# Substitutions in a nanobody designed against dephospho-CoA kinase

The starting design was a nanobody (VHH) that sat against the C-terminal region of dephospho-CoA kinase from Flammeovirgaceae, using all three CDR loops and part of its framework. Every structure and effect described here was predicted, and none was measured.

Target sequence: MQVGITGGIGAGKSFICRVFKVLGTPIYNADASAKMLMTEDLEIINEIKKVFGEEAYLENGKLNRAYLANQIFNDQKKLTAINEIVHPRVATHYENWAQIQLRKHPYVVKEAALMFSNGNYKKMDKVIVVDAPIEKRIQRVVARDHRSPKQIEDIIEKQKKEEDLFGLADYRLNNDDSTLLIPQIIELHKTFSVGEKESELI

Starting nanobody: QVQLVESGGGLVRTGGSLRLSCAASGSTFSRYRFKWYRQAPGLQREWIATIEPGFPNRYASSVEGRFTGSRENEETVYLYLNNLEPEDTAVYYCEVKRLFGLRTYWGQGTQVTVSS

Structure prediction before any mutation:
């Protein structure tokens, strides 16, 4: 069984995934894998340089994130180009990883920033959304990243297309500091590992 | 087993309103998440609303502002269809799941027909 997990900025997706990992669940981080492939896969590196120039990479071989962000911010065609280079390789990398892990585990988790607007939810058996009140999300990111509330509100606005589709989720976890998350994660882990018990049907 | 009873469909004129209901039963201690879908002739089933405990209702952009969900109790929800248009003509389905269950239950659907 393949389980997607997503959530907007400051919702706490990484904490939820860390709890699943402690329970022994294999976790694939799509965003981290994309970054890794962009710096380690020579085919991807060459294709990115063809579109963005040599300036896409720093002298030490790391991504020039500020340069790429600036290029993409003003040019939707360049955003499309980099996604078309990276997304197929991430998809293949995930599929190979998942196939290996599912021989040993009843389910796997794919963690990603985008799940619904890009259609990836259709490839998952179940999707979890991690949610939190907007005010708490802003507070957490301000404390963590030293960004202004305005910068965070702009990021949330850019995520609106994705978040408007969260009603499609199979499960929602509320990370609002007043709801006990760990018991809910343990219940989902049991459900994904062994299924629903017959006593729950009566 | 969860059993579903959908009702409230019918024929209305453009600009009219209807109230659909979905009642789930089959367990003495269960909390449910409800979703509403619709399927127009020749089209794929479309998600339109989600009603679940502890969260605000969610709506597809095609119906937001016109359709309103409400929860009567743990086992019964309504969908209020307002300002109906001919394009809203479809079979409306309720989908139900226990909050942390795997099994999804569907009703038989209720027909909504909007005449010009």

Numbering is sequential along each chain and follows no antibody scheme. Residues belong to the nanobody unless marked as the target's.

R33, K35 and T50 hydrogen-bonded to the target backbone between G167 and D170, with framework W47 packed alongside. In CDR2, E52 and F55 rested on target R172. CDR3 laid F100 and L102 against the target's helical surface from Q184 to F192 and formed hydrogen bonds through its own backbone.

## Candidate 1: L102P

The predicted effect of L102P on binding was unfavorable. L102 had packed against target T191, F192, G195 and E196, with its backbone bonded to target K126 and E196. Proline kept only the T191 contact, and R103 also lost its backbone bond to target E196, although F55 gained contact with target D131. The compact ring probably could not match leucine's reach or backbone geometry.

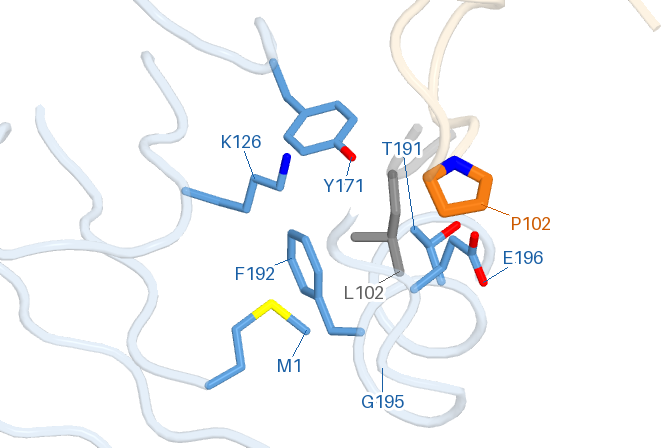
L102P near target K126, T191, F192 and E196, with the old side chain gray, the new one orange and target residues blue. The close-ups each come from a single predicted structure, whose polar contacts are dashed; a bond that most other predictions lack is treated as absent in the text.

## Candidate 2: R58W

The computed verdict on R58W was improved binding. In CDR2, R58 had touched target G167 and formed a salt bridge with target D131, but lay near the like-charged target R172. Tryptophan gave up the bridge and packed against target F166, G167 and R172. Broader packing and relief of repulsion plausibly outweighed the loss. This candidate became the current lead.

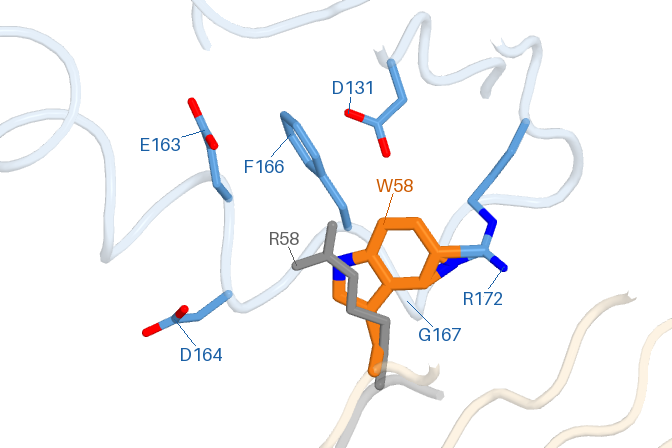
R58W near target D131, F166, G167 and R172.

## Candidate 3: F55I

The predicted affinity of the F55I variant came out about even with the current lead, and it was not adopted. Isoleucine retained phenylalanine's contact with target R172 but not with target N174, and E52 stopped packing against target R172. An aromatic ring appeared dispensable here.

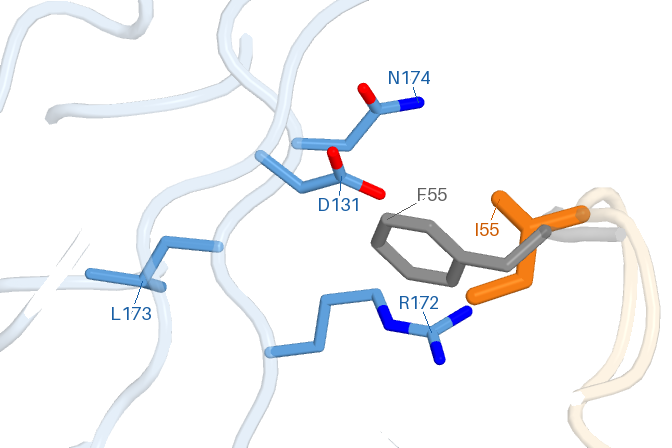
F55I beside target R172 and N174.

## Candidate 4: L102K

L102K had an unfavorable predicted effect on binding. Lysine kept leucine's contact with target M1 and backbone bond to target K126, and added packing against K126 and a bond to the backbone of target V194. However, it lost the contacts with target T191, F192 and E196. This partly nonpolar patch seemed to suit leucine better than a charged side chain.

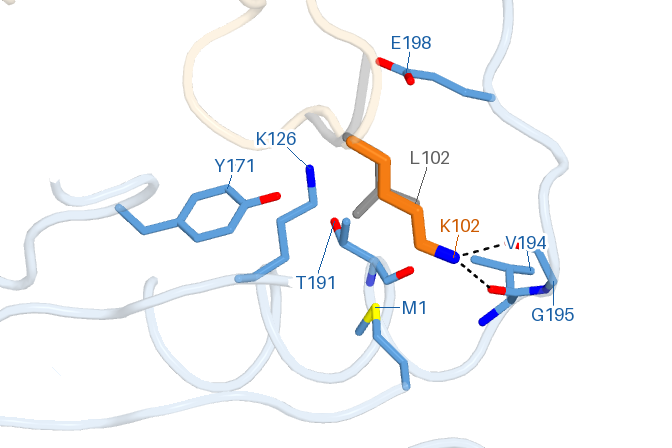
L102K among target M1, K126, T191 and V194.

## Candidate 5: E52L

For E52L, the modelled verdict was greatly reduced binding. E52 had packed against target R172 and formed a salt bridge with it in the current lead. The variant could not be placed reliably, so its contacts were unknown, but loss of the charge pair was a plausible cause.

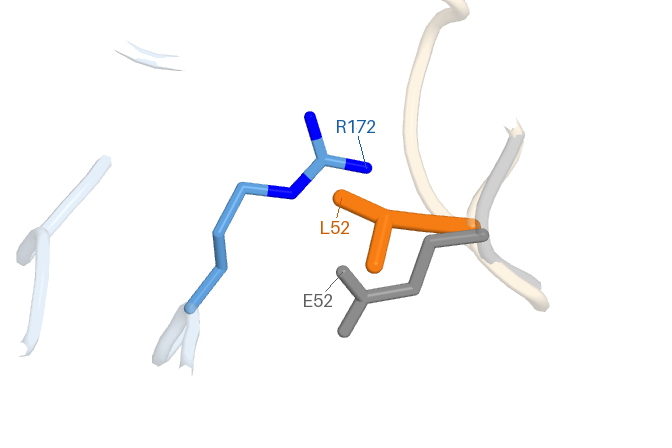
E52L laid onto the earlier design's pose, beside target R172.

## Candidate 6: R33P

In predicted affinity, the R33P variant fell far behind the current lead. R33 in CDR1 had hydrogen-bonded to the backbone of target D170, and no dependable pose emerged without it. Proline cannot donate that bond and may also have distorted the loop.

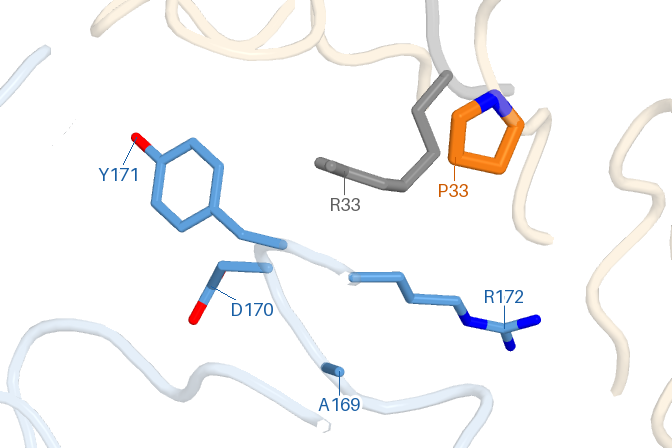
R33P near target A169, D170, Y171 and R172.

## Candidate 7: L99F

The computed effect of L99F on binding was unfavorable. L99 in CDR3 had only grazed target Y171, and phenylalanine found no consistent partner, while L102 gained packing against target K126. These small contact changes did not explain the decline.

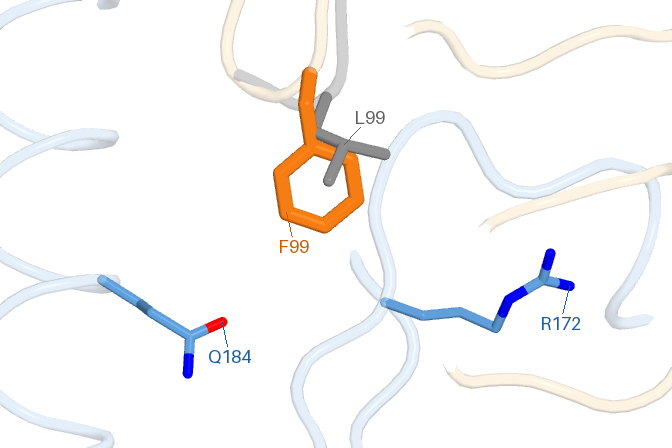
L99F with target R172 and Q184.

## Candidate 8: G101P

The predicted verdict on G101P was sharply reduced binding. The backbone of G101 had bonded to Y171 in a target strand, whereas the variant had no trustworthy placement. Proline lacks an amide hydrogen and restricts backbone angles, either of which could have disrupted that pairing.

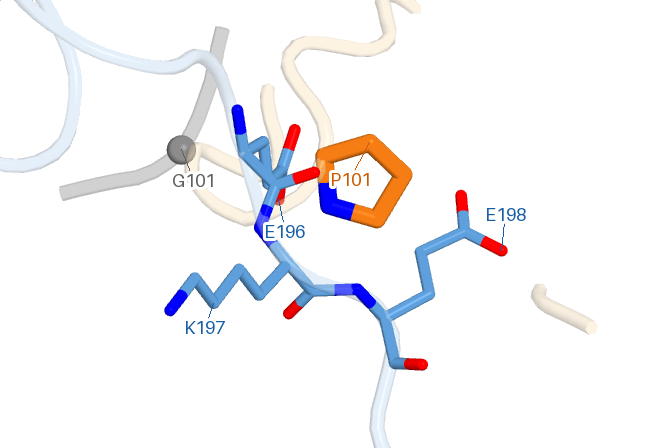
G101P laid onto the earlier design's pose, with target E196, K197 and E198.

## Candidate 9: G101R

The modelled affinity of the G101R variant was roughly level with the current lead, and glycine stayed. Arginine preserved the backbone bond to target Y171, although the K97 salt bridge to target D170 and the R103 backbone bond to target E196 disappeared. Position 101 apparently tolerated a large side chain as long as its backbone could still pair.

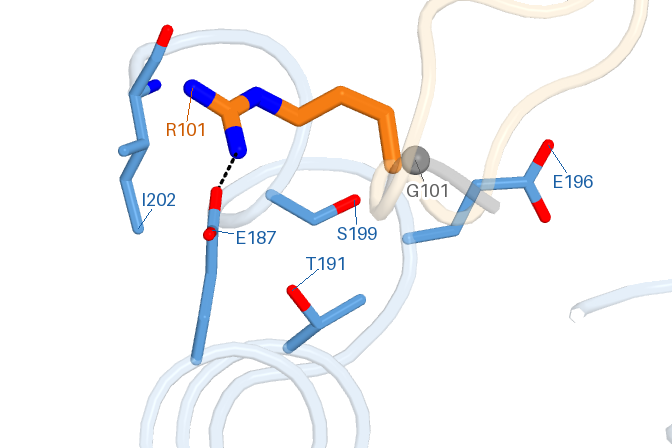
G101R with target E187, T191, E196 and S199.

## Candidate 10: R98F

R98F was predicted to affect binding unfavorably. In the current lead, R98 in CDR3 formed a salt bridge with target E196. Phenylalanine lay against target E200 instead, and both L102 and R103 lost their backbone bonds to target E196. The arginine may have helped hold that acidic target loop against CDR3.

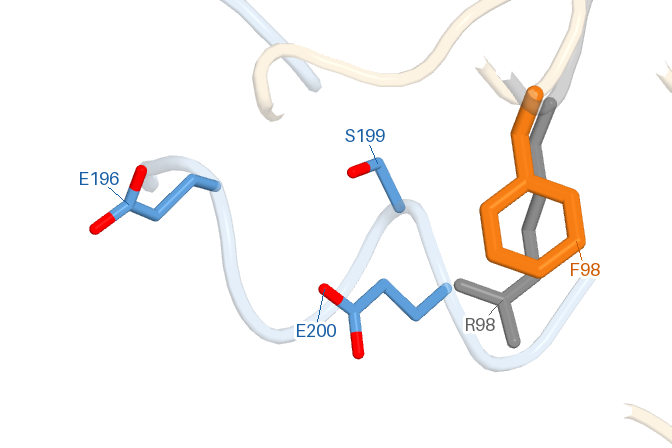
R98F near target E196, S199 and E200.

## Candidate 11: R103K

The computed verdict on R103K was essentially unchanged binding, and it was not carried forward. R103 had bonded through its backbone to target E196, whereas lysine merely brushed target S199. L102 also lost its bond and packing with target E196. The contacts did not explain why these losses were tolerated.

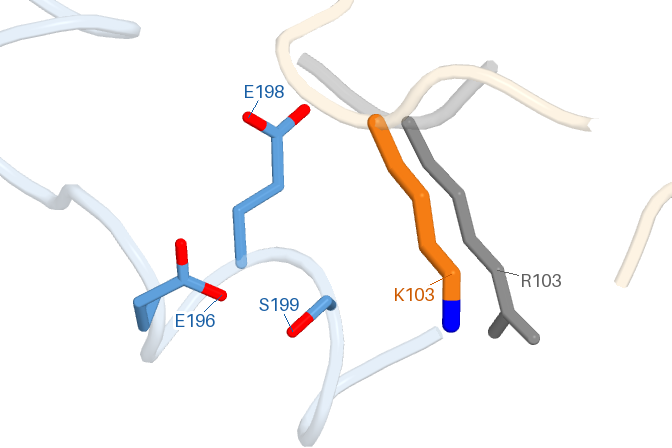
R103K near target E196, E198 and S199.

## Candidate 12: K97T

The predicted affinity of the K97T variant came out ahead of the current lead. K97 in CDR3 had made a salt bridge with target D170 and bonded to its backbone, but sat close to the positive target K126. Threonine made no persistent target contact, and R33 now lay near the like-charged target R172. Relief of repulsion from target K126 may have outweighed the lost bonds. K97T joined R58W in the current lead.

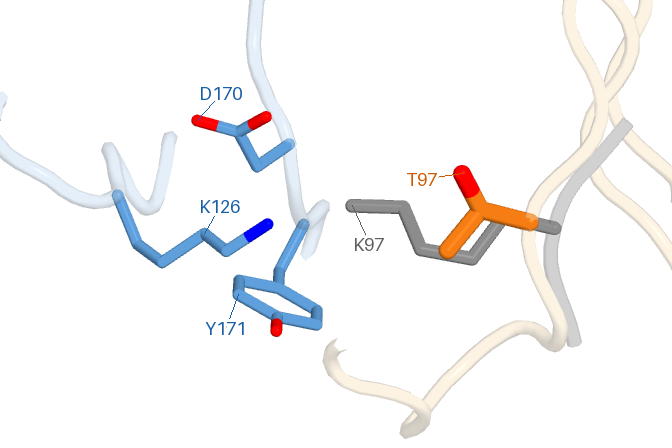
K97T with target K126, D170 and Y171.

## Candidate 13: R33Q

The predicted effect of R33Q on binding was strongly unfavorable. R33 had bonded to the backbone of target D170 despite its proximity to target R172, and the neutral replacement yielded no reliable pose. Glutamine can donate hydrogen bonds, so this result and R33P together suggested a need for arginine's reach or charge.

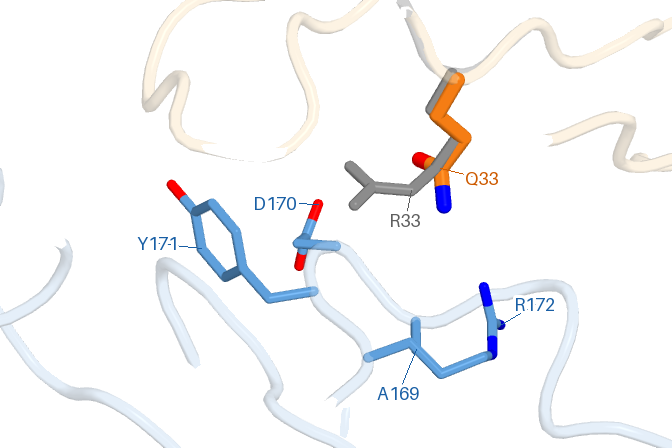
R33Q laid onto the earlier design's pose, near target D170 and R172.

## Candidate 14: L102P with R58W and K97T

The modelled verdict on L102P was again reduced binding. Proline touched target T191 and E196 but lost leucine's packing against target M1 and F192 and its backbone bonds to target K126 and E196. R103 again lost its bond to target E196. The preference for leucine thus persisted in the new background.

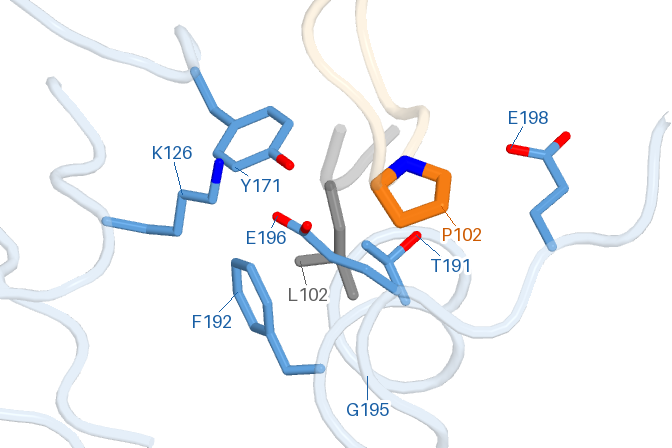
L102P near target K126, T191, F192 and E196.

## Candidate 15: F55L

In computed affinity, the F55L variant surpassed the current lead. Leucine kept phenylalanine's contacts with target R172 and N174. Nearby, W47 gained a bond to the backbone of target G167, the P56 backbone bonded to target R172, and W58 reached target V129. Target R172 lost both its salt bridge with E52 and its closeness to R33. Leucine may have let CDR2 settle more snugly while, unlike isoleucine, still reaching target N174. F55L was carried forward.

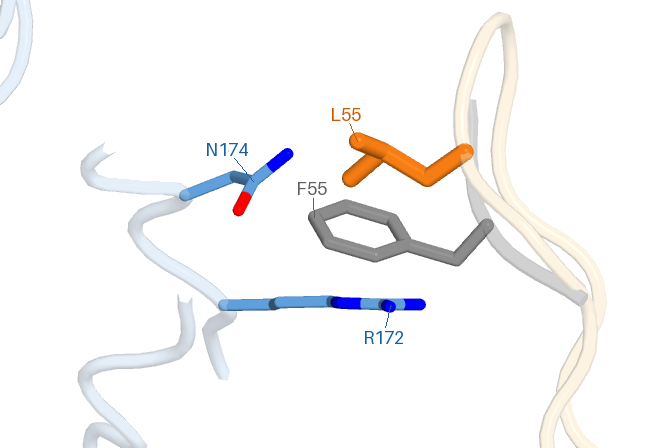
F55L beside target R172 and N174.

## Candidate 16: R33Q with F55L, R58W and K97T

R33Q once more had a strongly unfavorable predicted effect on binding. R33 had still bonded to the backbone of target D170, and the variant again could not be positioned with confidence. The contacts gained with F55L evidently did not compensate.

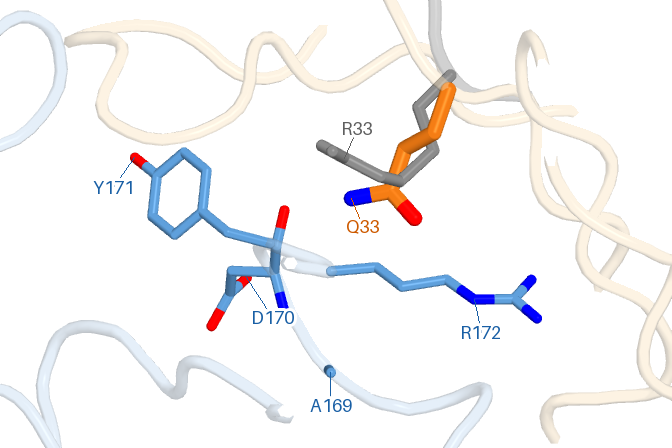
R33Q laid onto the earlier design's pose, with target A169, D170, Y171 and R172.

## Candidate 17: L55E

The predicted verdict on L55E was greatly reduced binding. L55 had packed against target R172 and N174, and the glutamate variant gave no dependable pose despite that nearby positive charge. Since phenylalanine, isoleucine and leucine were all accommodated, the position probably required nonpolar packing.

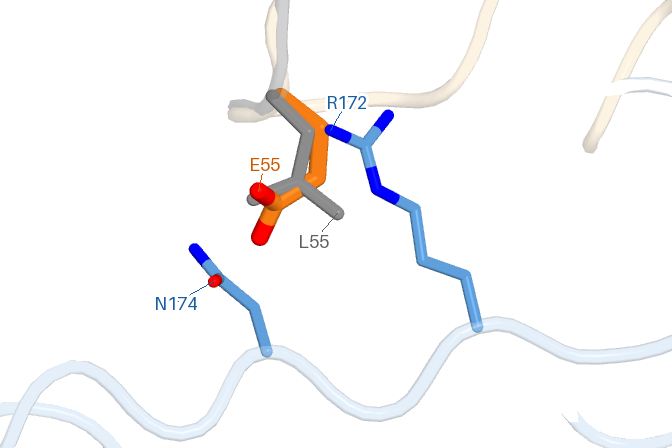
L55E laid onto the earlier design's pose, beside target R172 and N174.

## The design combining F55L, R58W and K97T

The best design overall carried F55L, R58W and K97T. Its predicted binding was far better than that of the starting design, and its interface was modelled with confidence.

Final nanobody: QVQLVESGGGLVRTGGSLRLSCAASGSTFSRYRFKWYRQAPGLQREWIATIEPGLPNWYASSVEGRFTGSRENEETVYLYLNNLEPEDTAVYYCEVTRLFGLRTYWGQGTQVTVSS

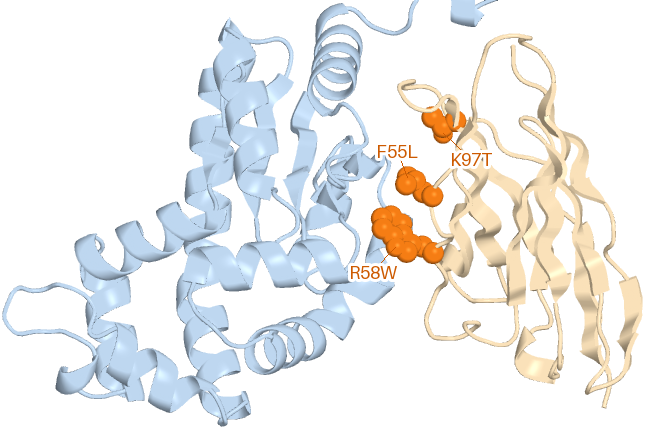
The whole final complex, with the target pale blue, the nanobody pale orange and the F55L, R58W and K97T side chains as orange spheres.

## What this target wants from a binder

The predictions favored a binder that hydrogen-bonded to the target backbone from G167 to D170 through R33, K35, W47 and T50. Of these, only position 33 was varied, and it strongly preferred arginine. Around target R172, they favored glutamate at 52, a nonpolar side chain at 55, with leucine the best tried, and the broad, uncharged ring of tryptophan at 58.

In CDR3, they favored small, neutral threonine over lysine at 97, arginine at 98 near the target's acidic tail, and leucine at 99 and 102. Position 101 appeared to need a backbone free to pair with target Y171, while 103 accepted either arginine or lysine. F100 supplied helix packing but was never varied.

The predictions argued against proline at 33, 101 or 102, glutamine at 33, leucine at 52, phenylalanine at 98 or 99, and charged replacements such as glutamate at 55 or lysine at 102, where nonpolar packing served better.